The target is an HPr family phosphocarrier protein from Eubacteriales, a relative of the small proteins that relay phosphate during bacterial sugar uptake.

Target sequence: MVTRRIRLETINDVKSFNTKAIHCPYELDLVSGRYKIDGKSIMGIFSLDLSQPIELHLYCEENDPVVKEFDEFAV

The binder is an antibody Fv, numbered sequentially along each chain.

Starting design: VH: EVKLLESGGGLVKPGGSLKLSCTASGITLENSPMSWVRQIPEKRLEWVASIIIEDRTYYPDSVAGRFTISRDNVRNILYLQMSSLRSEDTALYYCARMDRSDYWGQGTLVTVSS VL: DIVMTQAAFSNPVTLGTSASISCRSTKSVDDEDVPPFLYWYLQKPGQSPQLLIYQNDYRYSGVPNRFSSSGSGTDFTLRISRVEAEDVGVYYCAQISVPSGTFGGGTKLEIK

Predicted starting complex, target first:
């Protein structure tokens, strides 16, 4: 499992993230404090407090090239 | 395997109260966005309540102030407390998780009639 | 508030041909404030609703590729190629955004 700290500041950030997440071959979660949601669910993403950075939990190996797909959201 | 089972429906007079339950298995309700959706006898679907993370709740104007969604995270049960019921609240009430993870119960019937 | 409009009945279709079901909304899915997303549900006789299309045009798991959604803004069409007997039921469009949702009145698919 790979973890990354990300920030989704705008509605367009959320849409761009969700598009990449849906096409990702691995499951992934977003974590904000004690809350964990399905990162492929647009309804789940909008339920989080996006005013703060959140954690991406990507269920793949650290060196998988898919990890770089999410670098644009990293903080 | 995810299963949602609604209960608590029945016949109630206008102005009365009723509490619906939705027992969930195979899914943890804590921090999951969950909804109540009702189906009017003419097969119209209407969203009536949602609960999201931090137990934030939302309602359409048609039921705001009369309905309260809540959950017991220990027992994994979703509730809908209904008060000041009207004849137009007569419907089959579904417990649902929508969006990419689509789970619906079979519904529990509420009839509001004199 | 958002209103989703559908005709109550489709034109009856012959098995193996295509059907189209239209949906119109009073609010665009392209709205810049927390935009609603378009969803399509099928309710077969005696069953709960089941998701076909989510987030405008993505097929839900297990839904055959003969189902597709097209359109943008306020006007949308669900297309069903090679209609099968199992496709009989009522089709609902919906706009769902956290925390709310609005359903169309449903369109009954009829086989000739």
């Amino acid at each position: 499992m790979v973890t990354r700290r990300i920030r989704l500041e705008t509605i367009n950030d959320v849409k761009s993230f969700n598009t990449k997440a849906i096409h990702c071959p691995y499951e992934l979660d977003l974590v904000s404090g004690r809350y964990k949601i399905d990162g492929k669910s647009i309804m789940g993403i909008f339920s989080l407090d996006l005013s703060q950075p959140i954690e991406l939990h990507l269920y793949c190996e650290e060196n998988d090239p898919v990890v770089k797909e999410f670098d644009e959201f990293a903080v | 395997e995810v299963k949602l089972l609604e209960s608590g429906g029945g016949l109630v007079k206008p102005g009365g109260s009723l509490k619906l339950s939705c027992t969930a298995s195979g899914i943890t309700l804590e921090n999951s966005p969950m909804s109540w959706v009702r189906q009017i006898p003419e097969k119209r679907l209407e969203w009536v309540a949602s609960i999201i993370i931090e137990d934030r709740t939302y309602y359409p104007d048609s039921v705001a102030g009369r309905f309260t969604i809540s959950r017991d995270n220990v027992r994994n049960i979703l509730y809908l407390q209904m008060s000041s019921l009207r004849s137009e609240d007569t419907a089959l009430y579904y417990c649902a998780r929508m969006d990419r993870s689509d789970y619906w119960g079979q519904g529990t019937l509420v009839t509001v009639s004199s | 508030d958002i209103v989703m409009t559908q005709a109550a009945f489709s034109n009856p279709v012959t098995l193996g041909t295509s059907a189209s079901i239209s949906c119109r909304s009073t609010k665009s899915v392209d709205d810049e404030d927390v935009p609603p997303f378009l969803y399509w549900y099928l309710q077969k006789p005696g069953q709960s609703p089941q998701l076909l299309i989510y987030q405008n045009d993505y097929r839900y798991s297990g839904v055959p590729n003969r189902f597709s959604s097209s359109g943008s803004g306020t006007d949308f069409t669900l297309r069903i190629s090679r209609v099968e007997a199992e496709d009989v039921g009522v089709y609902y469009c919906a706009q769902i955004s956290v925390p709310s949702g609005t359903f169309g009145g449903g369109t009954k698919l009829e086989i000739k």

The target's site combines hydrophobic helix residues (I11, I22, I42, M43, F46) with a strand running from Y35 to D38 and loops carrying R34, K40, S41 and L48. All structures and binding effects here are computed predictions, and none has been measured.

## Heavy-chain 31, light-chain 34

Problem: Is predicted binding gained or reduced with heavy-chain N31E and light-chain V34I?

Solution: Neither; it's about the same. Glutamate 31 rests against target K36, whereas the asparagine lay against Y35. Isoleucine 34 meets target F46 just as valine did. One contact is traded and another preserved, so the starting design remains the running best.

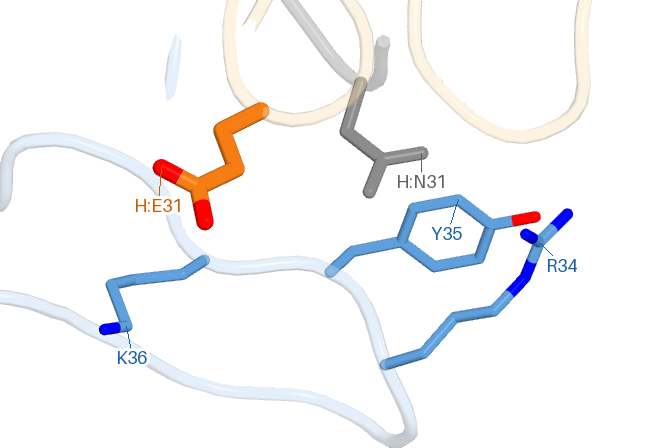
Heavy-chain N31E beside target R34, Y35 and K36, with the old side chain gray, the new one orange and target residues blue. Each close-up shows one of several predicted models, with close polar atoms joined by dashes; the text follows the consensus of the predictions, so the two can differ.

## Heavy-chain 31, light-chain 58

Problem: Should heavy-chain N31L and light-chain Y58H go into the affinity-maturation round?

Solution: No; they are predicted to undermine binding. Asparagine 31 contacted target Y35, and tyrosine 58 covered target I22. Leucine removes a polar group and histidine offers a smaller ring, but the mutant cannot be placed reliably, so the cause is unresolved.

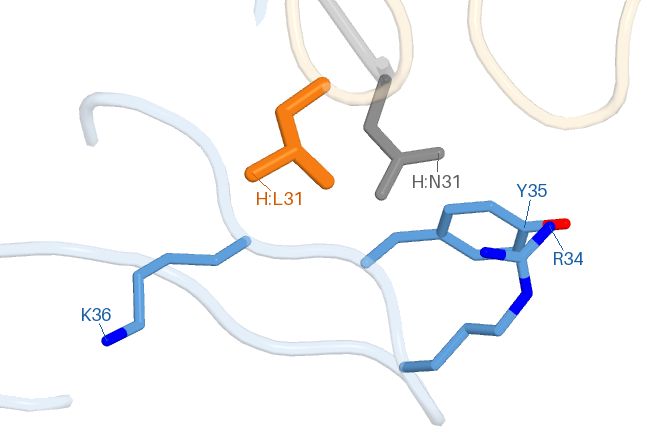
Heavy-chain N31L near target R34, Y35 and K36, with the mutant laid onto the earlier design's pose.

## Heavy-chain 52, light-chain 37

Problem: Does the binder bind the target better with heavy-chain I52R and light-chain F37W?

Solution: No, worse, according to the prediction. Isoleucine 52 sat against target S47 and phenylalanine 37 against target I42. Both replacements are bulkier and one is charged, so crowding is plausible, though there is no dependable model of the complex to show it.

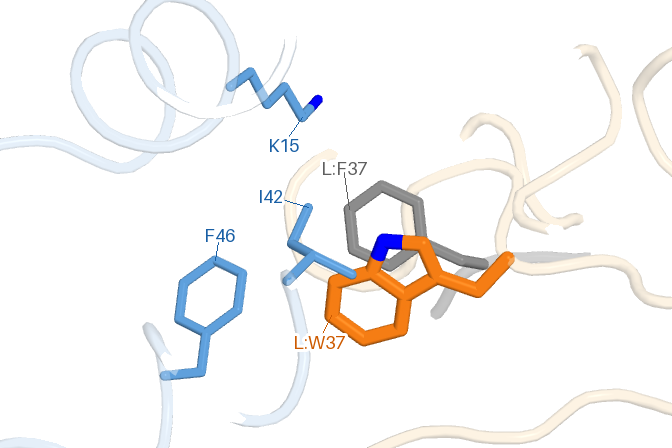
Light-chain F37W with target K15, I42 and F46.

## Heavy-chain 99, light-chain 33

Problem: If you tried heavy-chain D99N and light-chain D33I, what outcome for binding would you anticipate?

Solution: A predicted decline. Aspartate 99 hydrogen-bonded to target S41 and the backbone of I42 and M43, while aspartate 33 only grazed target I11. A carboxylate suits such a cluster of donors, making D99N the likelier cause, but the changes come together and the new pose is uncertain.

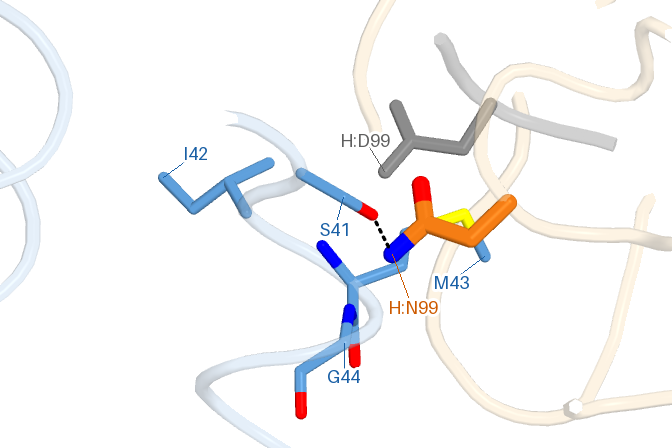
Heavy-chain D99N with target S41, I42, M43 and G44.

## Heavy-chain 52 and 54, light-chain 58

Problem: Do heavy-chain I52V/E54K and light-chain Y58Q disrupt association with the target?

Solution: No, modelled association is essentially unaffected. Valine 52 still reaches target S47, and lysine 54 lies on target Y35 as glutamate did, suggesting that this contact does not depend on charge. Glutamine 58 gives up most of the tyrosine's contact with target I22 at no evident net cost.

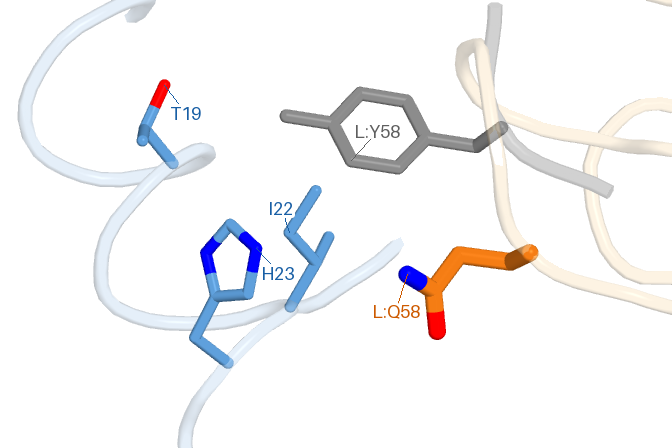
Light-chain Y58Q with target T19, I22 and H23.

## Heavy-chain 53, light-chain 32 and 58

Problem: Is binding gained or reduced with heavy-chain I53V and light-chain E32G/Y58N?

Solution: Neither, in the prediction. All three side chains shrink. Isoleucine 53 contacted target Y35, S47 and L48, glutamate 32 brushed target I11, and tyrosine 58 covered target I22. The mutant's placement is too uncertain to say which contacts survive.

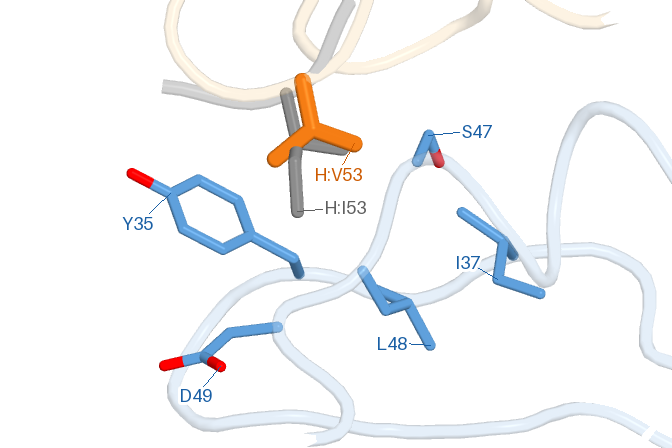
Heavy-chain I53V with target Y35, I37, S47, L48 and D49.

## Heavy-chain 54, light-chain 57

Problem: Should heavy-chain E54L and light-chain D57S go forward into affinity maturation?

Solution: No; they seem to weaken predicted binding. Glutamate 54 leaned on target Y35, while aspartate 57 had no lasting target contact. Two negative charges disappear, but without a trustworthy pose the contacts do not explain the decline.

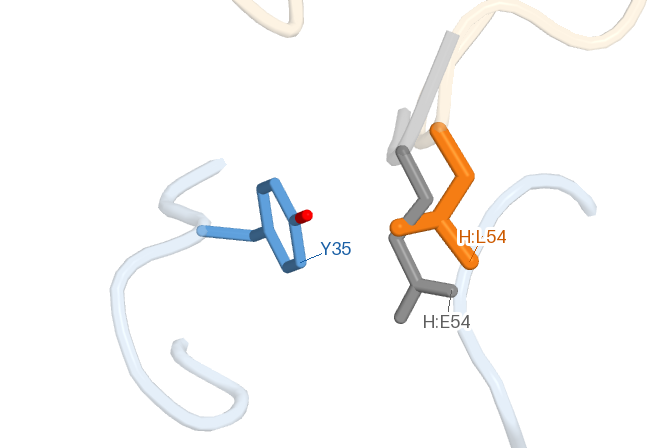
Heavy-chain E54L beside target Y35.

## Heavy-chain 52, light-chain 37 revisited

Problem: Is binding better with heavy-chain I52Q and light-chain F37M?

Solution: No, it is computed to be about the same. Glutamine 52 loses the contact with target S47, and heavy-chain D99 loses its hydrogen bonds to the target backbone. Methionine 37 takes over the phenylalanine's contact with target I42, suggesting that a flexible hydrophobic side chain can replace the ring.

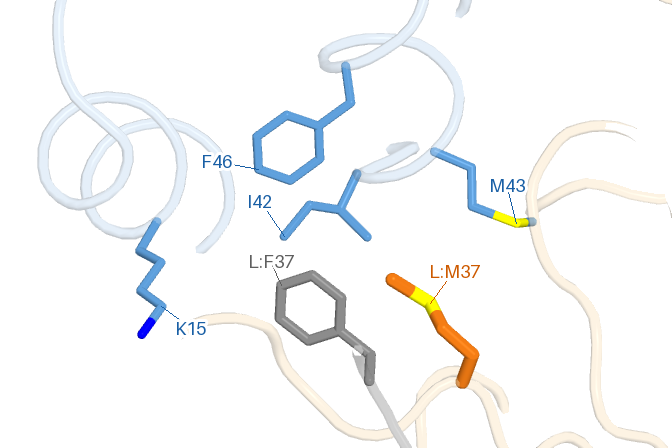
Light-chain F37M with target K15, I42, M43 and F46.

## Heavy-chain 53, light-chain 32

Problem: What would you anticipate for binding from heavy-chain I53V and light-chain E32L?

Solution: Essentially no predicted change. The shorter valine keeps target Y35 and S47 but no longer reaches L48. Leucine 32 drops the glutamate's faint contact with target I11, while light-chain P35 settles against target F46. The starting design is still the running best.

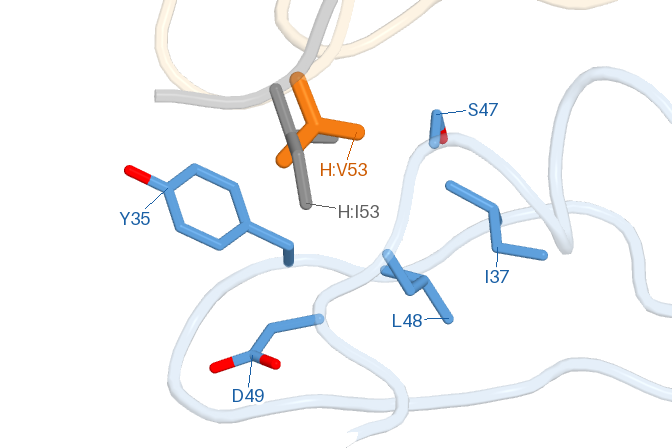
Heavy-chain I53V with target Y35, I37, S47, L48 and D49.

## Heavy-chain 33 and 53

Problem: Does heavy-chain P33V/I53L disrupt association with the target?

Solution: No, association is predicted to improve, and this mutant becomes the running best. Proline 33 only skimmed target M43 and S47, whereas valine fits against M43. Leucine 53 retains target Y35, S47 and L48, although heavy-chain N31 leaves Y35. Closer hydrophobic contact with the methionine is a plausible reason, but neither change is tested alone.

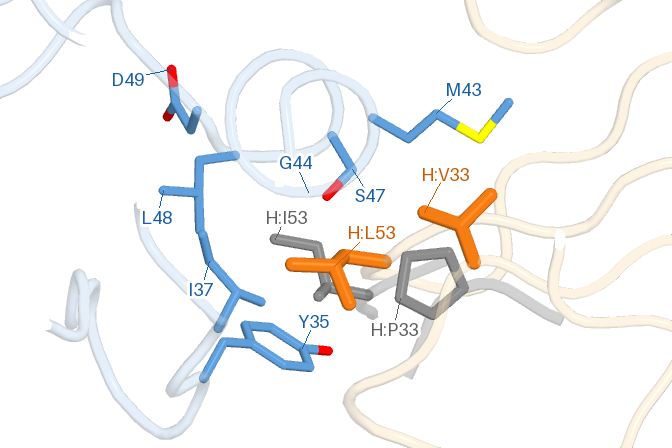
Heavy-chain P33V/I53L with target Y35, I37, M43, G44, S47, L48 and D49.

## Heavy-chain 53 and 100, light-chain 32

Problem: Is binding gained or reduced with heavy-chain L53V/R100Y and light-chain E32L?

Solution: Neither; the prediction hardly moves. Arginine 100 formed a salt bridge with target D38 and touched K40. Tyrosine instead hydrogen-bonds to D38 and lies along K40 and S41, perhaps an even trade. Valine 53 keeps the leucine's partners, and position 32 loses its marginal contacts with target I11 and N12.

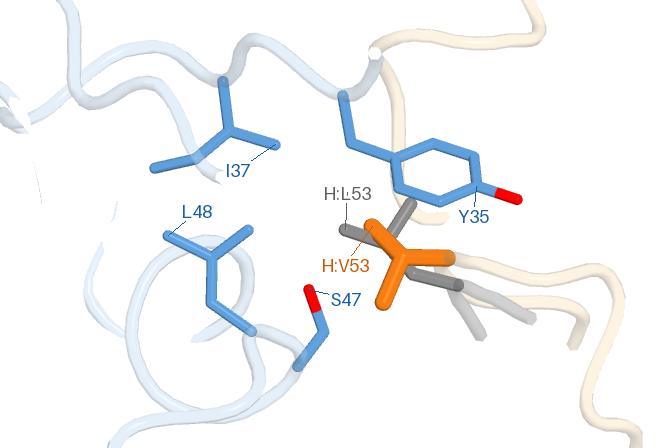
Heavy-chain L53V with target Y35, I37, S47 and L48.

## Heavy-chain 53 and 100

Problem: Should heavy-chain L53V/R100Y, without the light-chain change, go into the affinity-maturation round?

Solution: Optional; predicted binding seems unaffected, so E32L evidently mattered little. Tyrosine again replaces the salt bridge to target D38 with a hydrogen bond. Valine 53 loses target L48 and heavy-chain E30 loses its salt bridge to target R34, while light-chain P35 and Y54 pick up target I11 and I22, respectively. The pair is not kept.

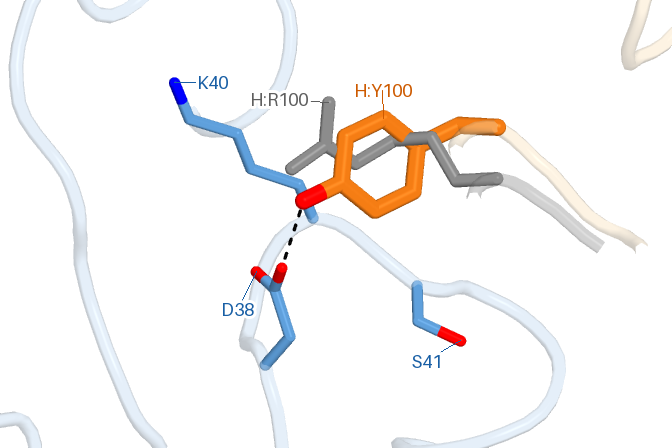
Heavy-chain R100Y with target D38, K40 and S41.

## Heavy-chain 53, 54 and 100

Problem: Does the binder bind better with heavy-chain L53V/E54G/R100N?

Solution: Yes, better in the prediction, and all three changes join the running best. Asparagine 100 trades the salt bridge for a hydrogen bond to target D38 and nestles against S41. Valine 53 holds target Y35 and S47 but not L48. Glycine 54 largely vacates Y35, which heavy-chain E30 now contacts. A compact, neutral residue at 100 may sit more comfortably than arginine beside target K40, though the credit cannot be divided.

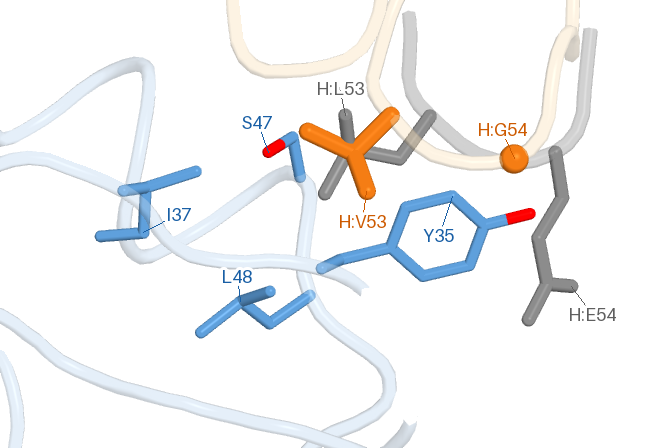
Heavy-chain L53V/E54G with target Y35, I37, S47 and L48.

## Light-chain 37 and 96

Problem: If you tried light-chain F37M/I96T, what would you anticipate for binding?

Solution: Essentially no computed change, so the running best stays. Methionine 37 keeps target I42 and also reaches M43, while the smaller, more polar threonine 96 nearly loses the isoleucine's contact with M43. One may compensate for the other.

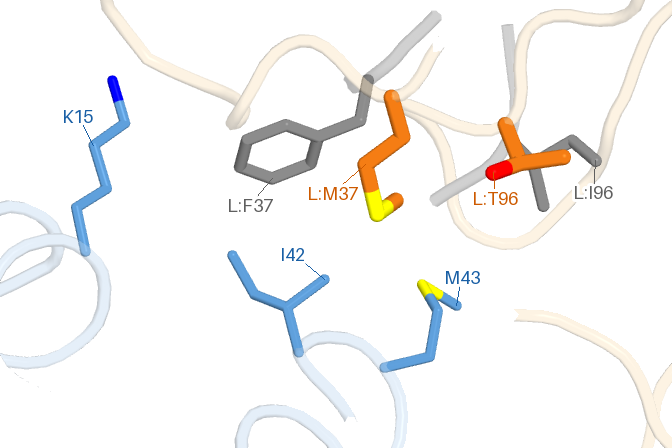
Light-chain F37M/I96T with target K15, I42 and M43.

## Heavy-chain 98, light-chain 101

Problem: Do heavy-chain M98L and light-chain G101N disrupt association with the target?

Solution: No, modelled association is promoted, and both enter the running best. Leucine 98 only grazes target M43, as methionine did, and asparagine 101 adds a faint touch on M43 where glycine had no stable contact. Such weak contacts do not explain the gain; better support for the loops is one possibility.

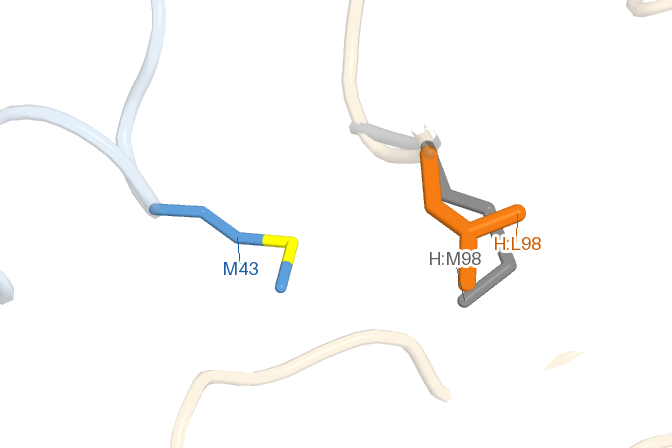
Heavy-chain M98L beside target M43.

## Light-chain 36 and 99

Problem: Is binding gained or reduced with light-chain P36A/P99T?

Solution: Gained, by prediction, and this is the new running best. Neither position holds a target contact before or after. Light-chain P35 now meets target I11, while heavy-chain D99 loses its hydrogen bonds to the backbone of target I42 and M43. Replacing two rigid prolines may let the light-chain loops settle differently.

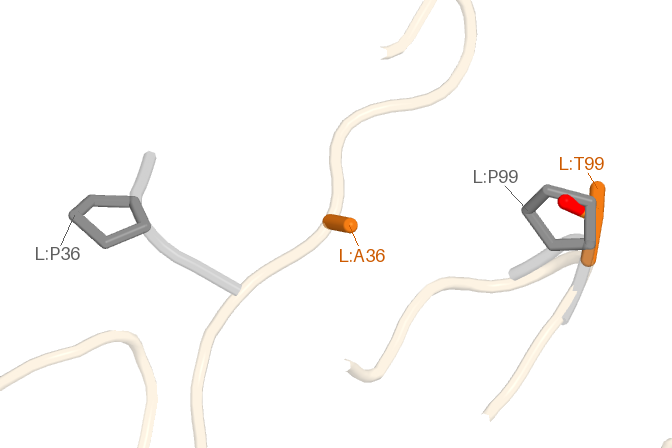
Light-chain P36A/P99T, with the old binder laid onto the new pose and no target residue close enough to draw.

## Light-chain 55 and 96

Problem: Should light-chain Q55S/I96G go into the affinity-maturation round?

Solution: No; the pair is expected to undermine binding. Glutamine 55 hydrogen-bonded to target N18 and covered I42, and isoleucine 96 lay against target M43. Serine and glycine scarcely reach I42 and M43, probably leaving this hydrophobic patch poorly covered. Heavy-chain D99 regains its backbone hydrogen bonds and heavy-chain N100 bonds to target N18, but these evidently do not compensate.

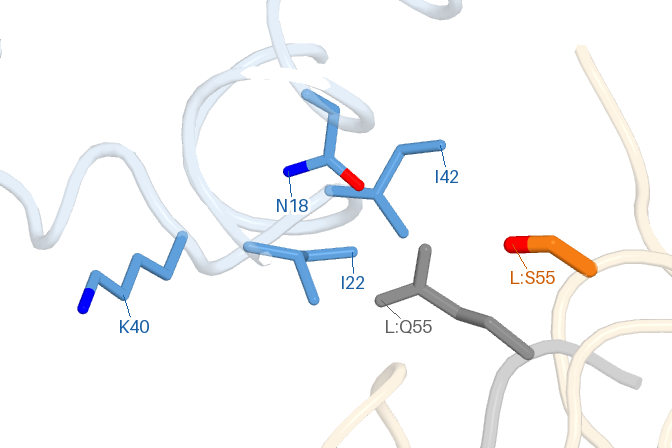
Light-chain Q55S with target N18, I22, K40 and I42.

## Heavy-chain 28 and 54

Problem: Is binding better with heavy-chain T28A/G54L?

Solution: No, predicted binding is about the same. Position 28 stays clear of the target. Leucine 54 spreads across target Y35, S47, L48 and D49, far more than glycine touched, while heavy-chain E30 leaves Y35. Light-chain D31 and D33 gain hydrogen bonds to target K15 and N12, respectively. The extra contacts bring no net benefit, and the pair is not kept.

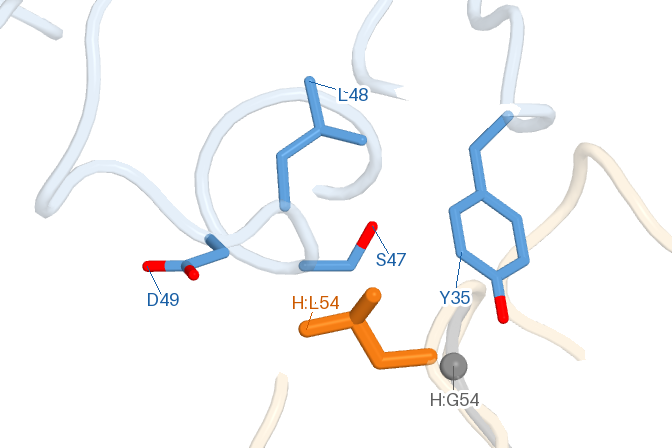
Heavy-chain G54L with target Y35, S47, L48 and D49.

## What the target wants

The overall best design carries heavy-chain P33V/I53V/E54G/M98L/R100N and light-chain P36A/P99T/G101N. It is predicted to bind far better than the start, with a confidently modelled interface.

Final design: VH: EVKLLESGGGLVKPGGSLKLSCTASGITLENSVMSWVRQIPEKRLEWVASIIVGDRTYYPDSVAGRFTISRDNVRNILYLQMSSLRSEDTALYYCARLDNSDYWGQGTLVTVSS VL: DIVMTQAAFSNPVTLGTSASISCRSTKSVDDEDVPAFLYWYLQKPGQSPQLLIYQNDYRYSGVPNRFSSSGSGTDFTLRISRVEAEDVGVYYCAQISVTSNTFGGGTKLEIK

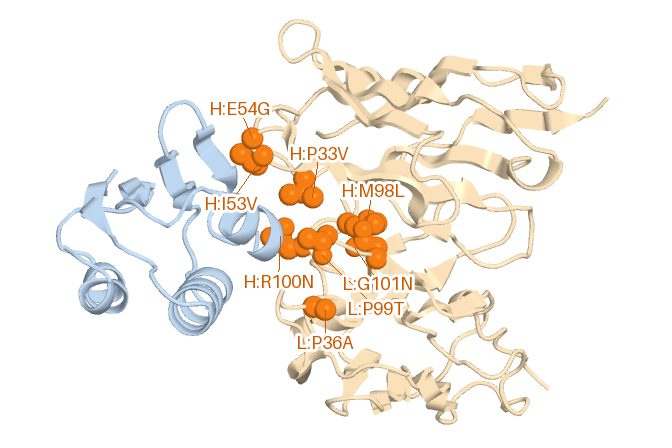
The whole final complex, with the target pale blue, the binder pale orange and side chains that differ from the start as orange spheres.

The predictions favor hydrophobic cover for target I42 and M43, supplied by heavy-chain V33 and light-chain F37, I96 and V98, with methionine an apparent alternative at 37. Light-chain Q55 adds contact with I42 and a hydrogen bond to target N18. Nearby, light-chain P35 lies against target I11, K15 and F46, and light-chain Y58 against target I22 and H23, though that tyrosine seems replaceable.

Around target Y35, I37 and S47, they favor a modest aliphatic side chain at heavy-chain 53, with 52 tolerating valine or glutamine and 54 needing no side chain. The polar edge suits an aspartate at heavy-chain 99 for target S41 and a compact asparagine at 100 for the backbone of target K40. Heavy-chain E30 and R97 supply salt bridges to target R34 and D38, respectively, and heavy-chain N31 bonds to the backbone of target K36. Replacing the prolines at light-chain 36 and 99 together is also favored.

The predictions argue against shrinking light-chain 55 and 96 together, enlarging heavy-chain 52 and light-chain 37 together, or combining heavy-chain D99N with light-chain D33I. Heavy-chain N31L with light-chain Y58H, and heavy-chain E54L with light-chain D57S, are also disfavored, for unclear reasons. Each warning applies to a pair, since none of these changes is tested alone.